Q: The target is NAD(P)H-hydrate epimerase, or possibly one domain of it: MPTARSWSSVRRRAAGRLVSLPSLSSAQVREVDRLAAERFAIPVSWLMEAAGWQVARHCRGRTYVVCGRGNNGGDGLAAARHLHRWGRLAGVACADVEGMTGPAAEQARALRGVGVTIASEPPPHLAGAALVVDALLGTGLSRPVEGRLAGWIAAINDADRRVVSVDVPSGLDADTGRAAGACVRATVTVTLGLPKPGLLSADGPAHAGEVWVADIGVPFEAYAAIGVEVAGTIAGSHRQVGEESIR

The starting design is a 92-residue minibinder: MTKEEIKELREEFLNIFNFFDELFLLLDLSDKAKEMIYDISELELEIYDAAKAGTVEQSSFDELDKKFNDAMANIAKNHGEELAEIMAMYFN

Co-folded model of the target and the binder:
Amino acid sequence: MPTARSWSSVRRRAAGRLVSLPSLSSAQVREVDRLAAERFAIPVSWLMEAAGWQVARHCRGRTYVVCGRGNNGGDGLAAARHLHRWGRLAGVACADVEGMTGPAAEQARALRGVGVTIASEPPPHLAGAALVVDALLGTGLSRPVEGRLAGWIAAINDADRRVVSVDVPSGLDADTGRAAGACVRATVTVTLGLPKPGLLSADGPAHAGEVWVADIGVPFEAYAAIGVEVAGTIAGSHRQVGEESIR
Amino acid sequence: MTKEEIKELREEFLNIFNFFDELFLLLDLSDKAKEMIYDISELELEIYDAAKAGTVEQSSFDELDKKFNDAMANIAKNHGEELAEIMAMYFN
Repeated sequence: MPTARSWSSVRRRAAGRLVSLPSLSSAQVREVDRLAAERFAIPVSWLMEAAGWQVARHCRGRTYVVCGRGNNGGDGLAAARHLHRWGRLAGVACADVEGMTGPAAEQARALRGVGVTIASEPPPHLAGAALVVDALLGTGLSRPVEGRLAGWIAAINDADRRVVSVDVPSGLDADTGRAAGACVRATVTVTLGLPKPGLLSADGPAHAGEVWVADIGVPFEAYAAIGVEVAGTIAGSHRQVGEESIR
Repeated sequence: MTKEEIKELREEFLNIFNFFDELFLLLDLSDKAKEMIYDISELELEIYDAAKAGTVEQSSFDELDKKFNDAMANIAKNHGEELAEIMAMYFN
């Protein structure tokens, strides 16, 4: 390992294994999830559990998890349950845990069932955690983030910790890459299934950090049904770059 | 440390974080090796916080160097060739 002077000197490195996978729009993600459930009998709850595991694997330190009420928050709660089992969970906050339904509510019940309190507000300094999971908002963004959620985004950004965003940095438009309101500045984005075009365009690179595409078990037949061809190249987790960055 | 040096340190720690991700994804690491990596990650945060506060010391970097080398030696026992290939991707 280098000395203090060497540690302050950044050298460019070849990134790890780099891939360029096809992107899905928000509408395509919804259609793939619908097809997985309705045509292939793979419910969102199974995909959510896999997503939570993939996110938790990227959390190498004491971790605070910040969740919204939707499926992105459910992915975060699933990750929190794995982190708790591994002795690495610092805490969990959810903006509206009582408003959760379906698979996300099941994850909340499971997490409470193992004795984890889900706070209604994140604590100051995120309980001194080394790392934060951003599970507030995913691909469903329809307007700039304002109000209470903007305050939570600010708390994440102001903590100045490593941030792992679930699927898309909260506040980033998954389709356009625009961050018109409050937006999380992630260290790493663990995007689920296939990347979203907004991660690599417009404001996306400034907010997404390193983009990892995590396999969550969506059947290739569901992608094929919407005209997207994906071979076995997405097994596991892969670091995503744009085609022009691959050399 | 200067503002620029602290920014560079953050970027170096991010590179190490991504390197550890690659190790976790590609290698069947022992519980001991995983524990060693977690300890490195916690020390990195302590160093970063101390650097921002103007209180970081060379001994912290020396400790980090020792922990990193010890972890690499441990992993190399079962994964030496794979580890060398991955390290070449992240450190030149």

How does it sit on the target?

A: The binder has three helices, and the prediction finds no reliable placement for it. Every structure and outcome here is computed, not measured in an assay. Each mutant is compared with the template, meaning the best design so far.

Q: The first mutant combines F17->M in helix 1 with Y90->F in helix 3. How does it fare?

A: It ranks lower than the starting design. One replacement trades an aromatic ring for a flexible hydrophobic chain, and the other removes a hydroxyl. Neither design docks convincingly, so contacts cannot explain the drop.

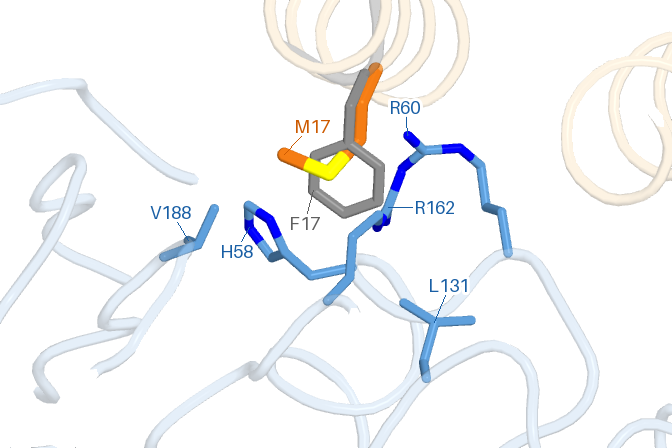
F17->M near target H58, R60 and R162, with the old side chain gray, the new one orange and target residues blue. Throughout, dashed lines are the polar contacts of just the one model drawn; the description keeps to bonds found in a majority of the models.

Q: What about K52->E in helix 2?

A: This is predicted to impair binding. It turns a positive charge negative, but the placement remains uncertain, so no particular target partner can be blamed.

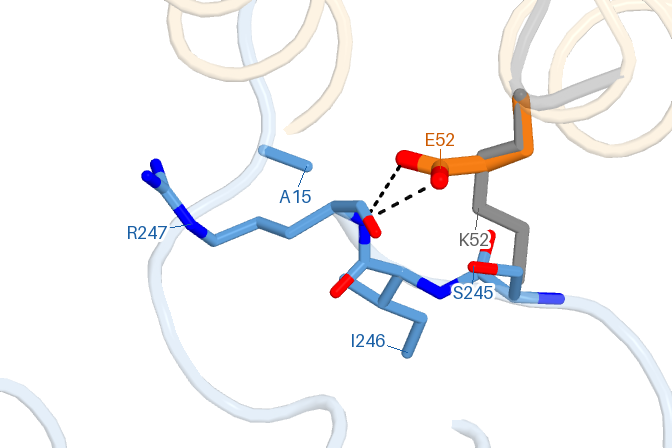
K52->E with target A15, I246 and R247, the old binder overlaid on the new pose.

Q: And E44->D and D49->S in helix 2, with L64->Y in helix 3?

A: The mutant scores below the starting design. It shortens one acid, removes another and introduces an aromatic ring. There is still no dependable interface from which to read their effects.

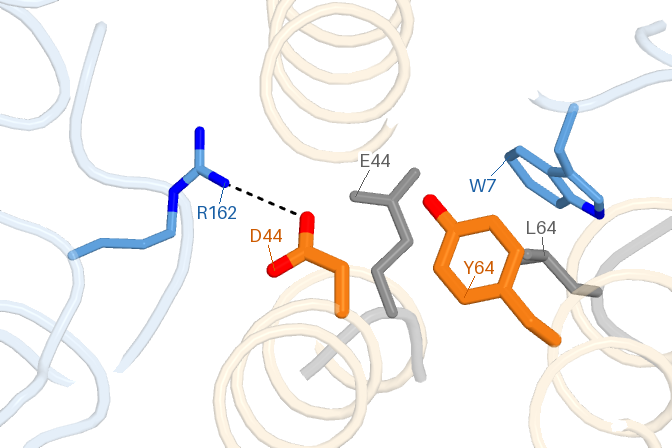
L64->Y and E44->D with target W7 and R162.

Q: What does F17->E do on its own?

A: It is predicted to stabilize the complex, and it becomes the template. The binder now has a definite pose. E17 forms a salt bridge and a backbone hydrogen bond with target R60, and lies against target R162. Both arginines sit in loops, and their positive charge plausibly suits a carboxylate better than phenylalanine or methionine.

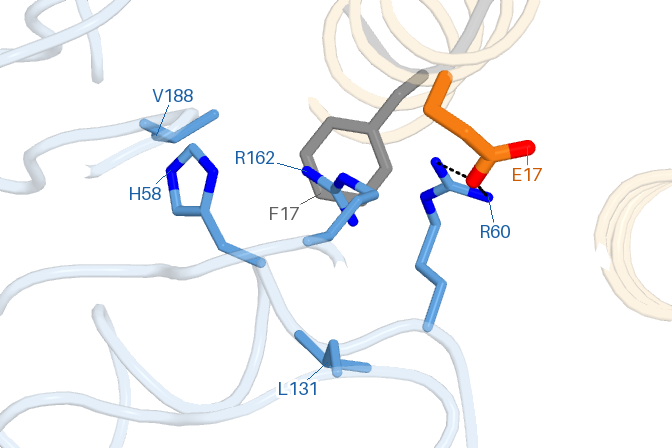
F17->E with target H58, R60 and R162.

Q: How about F20->W in helix 1, V56->M in a loop and Q58->L in helix 3?

A: They are computed to be strongly unfavorable. In the template, F20 grazes target R60, while V56 brushes target P2 and Q58 rests against it. The mutant has no reliable pose. Tryptophan may be too bulky beside R60, but the replacements cannot be judged separately.

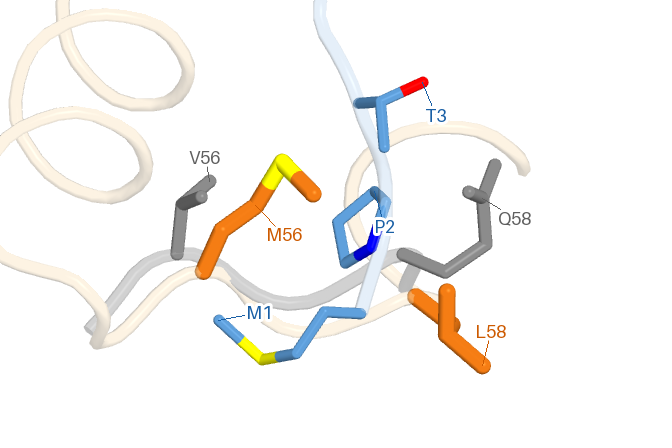
Q58->L and V56->M overlaid on the earlier pose, with target M1, P2 and T3.

Q: What happens with D65->E in helix 3?

A: The ranking is about the same, so the template stays. D65 touches target W7 and pairs with target R11, whereas the longer E65 meets target M1 in a shifted pose. Binder E17 gains a salt bridge to target R162 and Y90 a hydrogen bond to target R239, while N15 leaves target R13. The gains and losses may cancel.

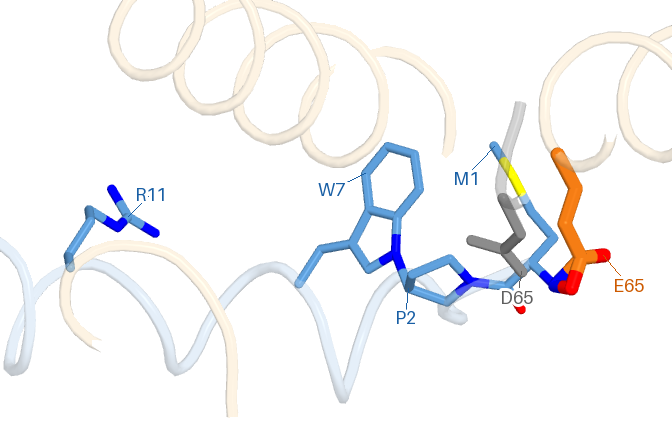
D65->E with target M1, P2, W7 and R11.

Q: And L9->M in helix 1?

A: Predicted binding is essentially unchanged, and the replacement is not kept. L9 only skims target A4, and methionine finds no lasting partner. Binder Y90 again gains target R239 as N15 loses target R13. Position 9 appears peripheral.

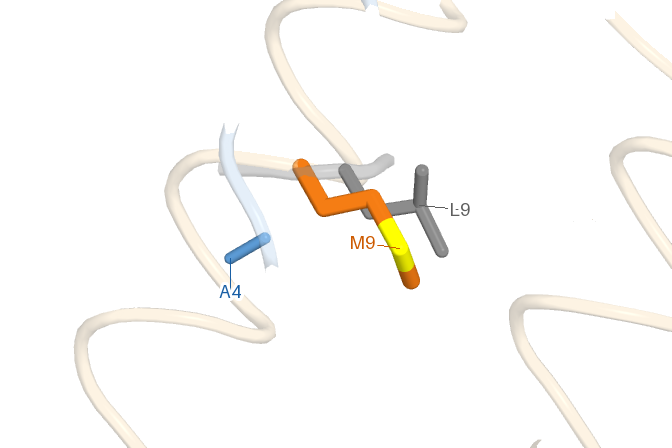
L9->M with target A4.

Q: How do R10->N and E12->H in helix 1 fare with Q58->K?

A: This mutant ranks far lower, and its placement becomes uncertain. In the template, binder R10 forms a salt bridge with target D160, E12 lies against target R11, and Q58 touches target P2. Asparagine cannot supply that salt bridge, and all the replacements together could upset the local charge pattern, but none is isolated.

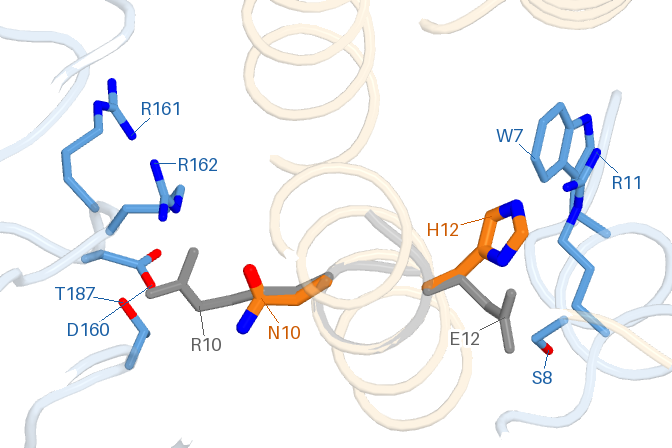
R10->N and E12->H overlaid on the earlier pose, with target W7, R11, D160 and R161.

Q: What about F20->L?

A: It is predicted to improve binding greatly, and it joins E17 in the template. Leucine touches target R60 only lightly, just as phenylalanine does, but the pose shifts. Binder E12 now meets target W7 and hydrogen bonds to the backbone of target S8, and E17 adds a salt bridge to target R162. The smaller side chain probably lets helix 1 settle better, which would also fit the result for the tryptophan mutant.

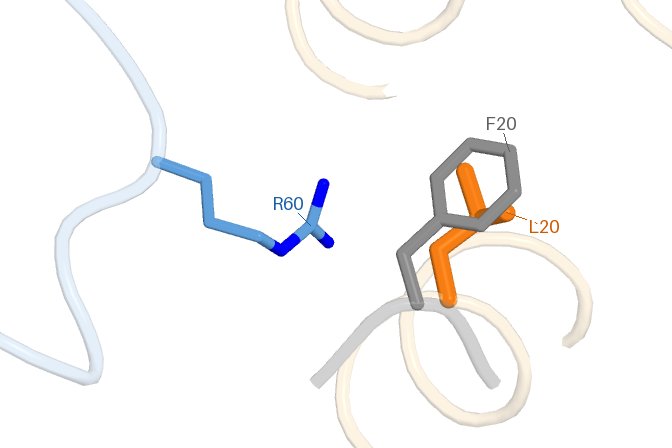
F20->L with target R60.

Q: What does M1->F do at the binder's N-terminus?

A: It scores far below the template. M1 has only a glancing contact with target A4, and phenylalanine makes no consistent one. The pose moves, separating binder E12 from target S8 and breaking the salt bridge between E17 and target R162. Those losses may account for the drop, though the contacts do not show why this terminal residue causes them.

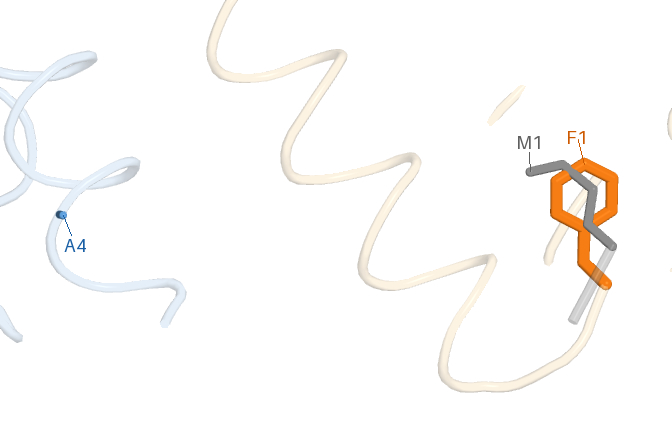
M1->F with target A4.

Q: And E22->F in helix 1?

A: That is predicted to destabilize the complex severely. E22 forms a salt bridge with R239, on a target strand, and with phenylalanine the binder has no settled position. The charge pair probably helps anchor helix 1, and a neutral, bulky ring cannot take over that job.

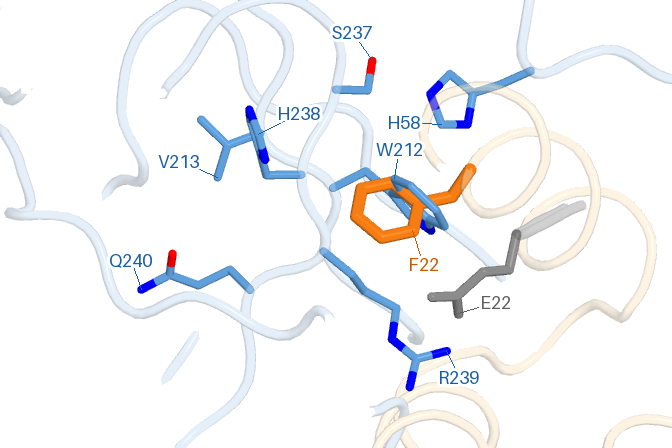
E22->F overlaid on the earlier pose, with target H58, W212 and R239.

Q: How does L45->Q in helix 2 do alongside Y90->E?

A: The pair ranks much lower. L45 touches target A130 and R161, and the polar glutamine keeps only R161. Y90 hydrogen bonds to target R239, whereas E90 lies against target R11 without a salt bridge. Binder F19 gains target V10 and D65 gains hydrogen bonds to target S6, but E12 loses target S8. Giving up the nonpolar contact with A130 may contribute, though either replacement could be responsible.

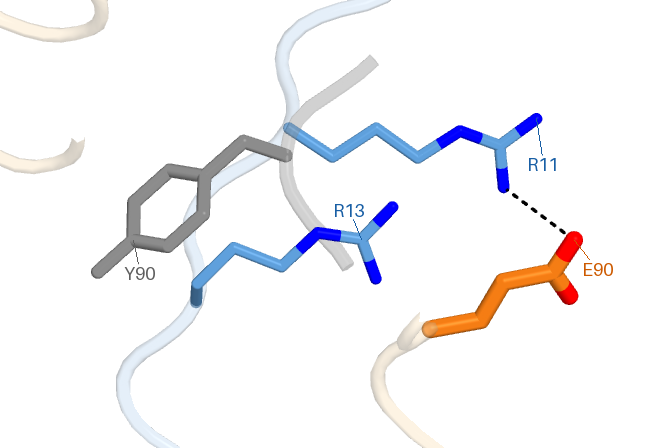
Y90->E with target R11 and R13, the old binder overlaid on the new pose.

Q: What about Q58->D alone?

A: It scores about level with the template and is not carried forward. Q58 here just brushes target P2, T3 and A4, and the shorter aspartate has no persistent contact. That fringe of the interface seems to contribute little.

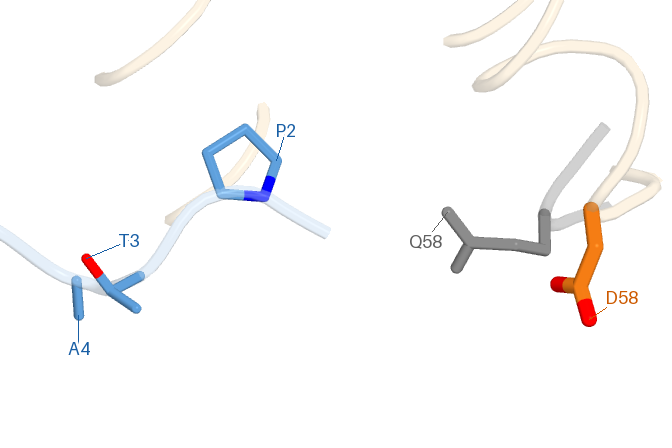
Q58->D with target P2, T3 and A4.

Q: And M89->E with Y90->F, at the end of helix 3?

A: The combination is computed to be favorable and becomes the template. M89 loosely skirts target residues R13 to G16, while E89 forms a salt bridge with target R17. F90 gives up the hydrogen bond to target R239 and has no steady partner, and binder E12 loses its hydrogen bond to the backbone of target S8. The new charge pair is a plausible source of the gain, but E89 is not tested alone.

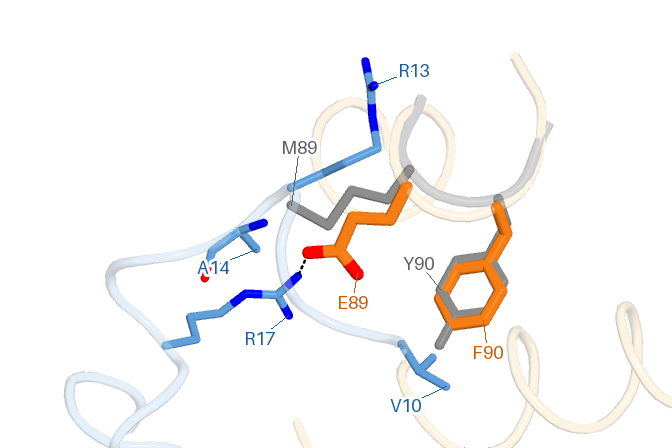
M89->E and Y90->F with target R13, A14 and R17, the old binder overlaid on the new pose.

Q: What happens with L20->F and L26->I in helix 1, plus L27->F in the following loop?

A: They are predicted to impair binding sharply. Position 20 still grazes target R60. L26 rests on target W212, but isoleucine only brushes target R17, and F27 loses leucine's faint contact with target I246. In the shifted pose, binder E17 loses its salt bridge to target R162, E22 leaves target W212, and I37 leaves target R60. Restoring F20 undoes an earlier gain and is a likely contributor, though losing the W212 contacts may matter too.

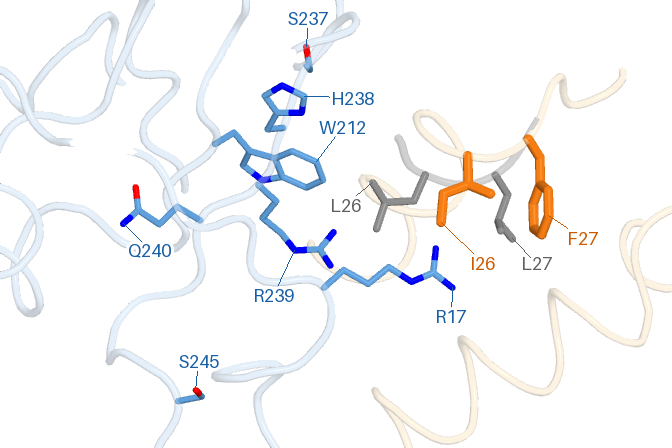
L26->I and L27->F with target R17, W212 and R239.

Q: How about N18->S in helix 1 with L45->V?

A: This mutant scores above the template and replaces it. N18 hardly reaches target E210, whereas serine hydrogen bonds to both E210 and R239 on the target's strands, and adds a backbone hydrogen bond to R239. V45 lets go of target R161 but, unlike glutamine, keeps target A130. As the pose adjusts, binder E12 pairs with target R5, F13 meets target W7 and N15 meets target V10, while E22 leaves target W212. Smaller side chains may permit a closer fit, but the credit belongs to the pair.

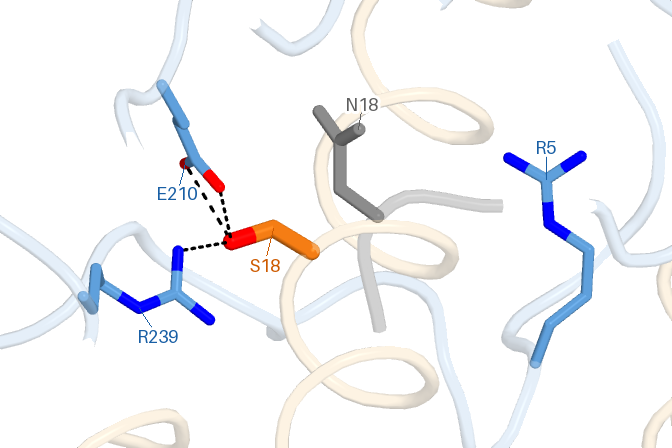
N18->S with target R5, E210 and R239.

Q: And E12->Q and F24->E in helix 1, with F91->Q near the C-terminus?

A: Together they are predicted to improve binding, and all three are kept. Q12 gives up the salt bridge to target R5, but its amide can both donate and accept hydrogen bonds. It bonds to target R11 and the backbone of target W7 and V10, while nestling against W7 and S8. E24 turns a ring contact with target R60 into a salt bridge, and Q91 trades contact with target V10 for a hydrogen bond to target S9.

Elsewhere, binder L14 gains target R162 and N15 gains target R12, while D21 loses its salt bridge to target R162. Better polar matching is a reasonable explanation, without singling out any one replacement.

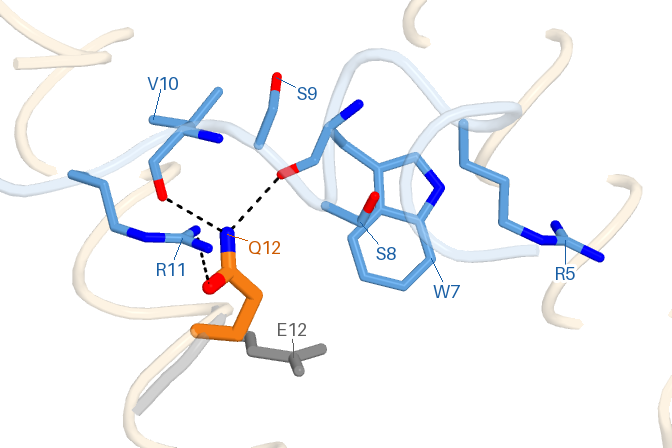
E12->Q with target R5, W7, S8, V10 and R11.

Q: Which design is best overall?

A: The last mutant ranks far higher than the starting design and has a confidently predicted interface. It carries E12->Q, F17->E, N18->S, F20->L, F24->E, L45->V, M89->E, Y90->F and F91->Q.

Its sequence is: MTKEEIKELREQFLNIESFLDELELLLDLSDKAKEMIYDISELEVEIYDAAKAGTVEQSSFDELDKKFNDAMANIAKNHGEELAEIMAEFQN

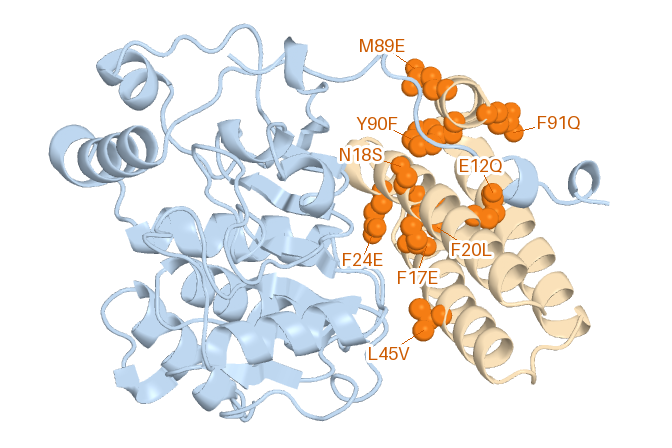
The whole final complex, with the target pale blue, the binder pale orange and side chains that differ from the start as orange spheres.

Q: What does this target want from a binder?

A: The predictions favor acids facing its arginines, chiefly along helix 1. Binder E17 pairs with target R60 and R162, and E22 with target R13 and R239. Single replacements support both acids, as they do leucine over phenylalanine at position 20. With less direct support, binder D21 and E24 pair with target R60, D49 with target R161, and E89 with target R13 and R17. Acid is not favored everywhere, since binder K52 ends up paired with target D160.

The modelled interface also uses hydrogen-bonding side chains at binder positions 12, 18 and 91, and nonpolar ones against the target's hydrophobic spots. Binder F13, I16, F61, L64 and F68 gather around target W7, L25 and L26 cover target W212, and V45 meets target A130.

The predictions argue against aromatic rings at binder positions 1, 17, 20 and 22, and against reversing the charge at 52. They also favor checking the whole pose after each replacement, because a residue with very little target contact can shift the contacts of others.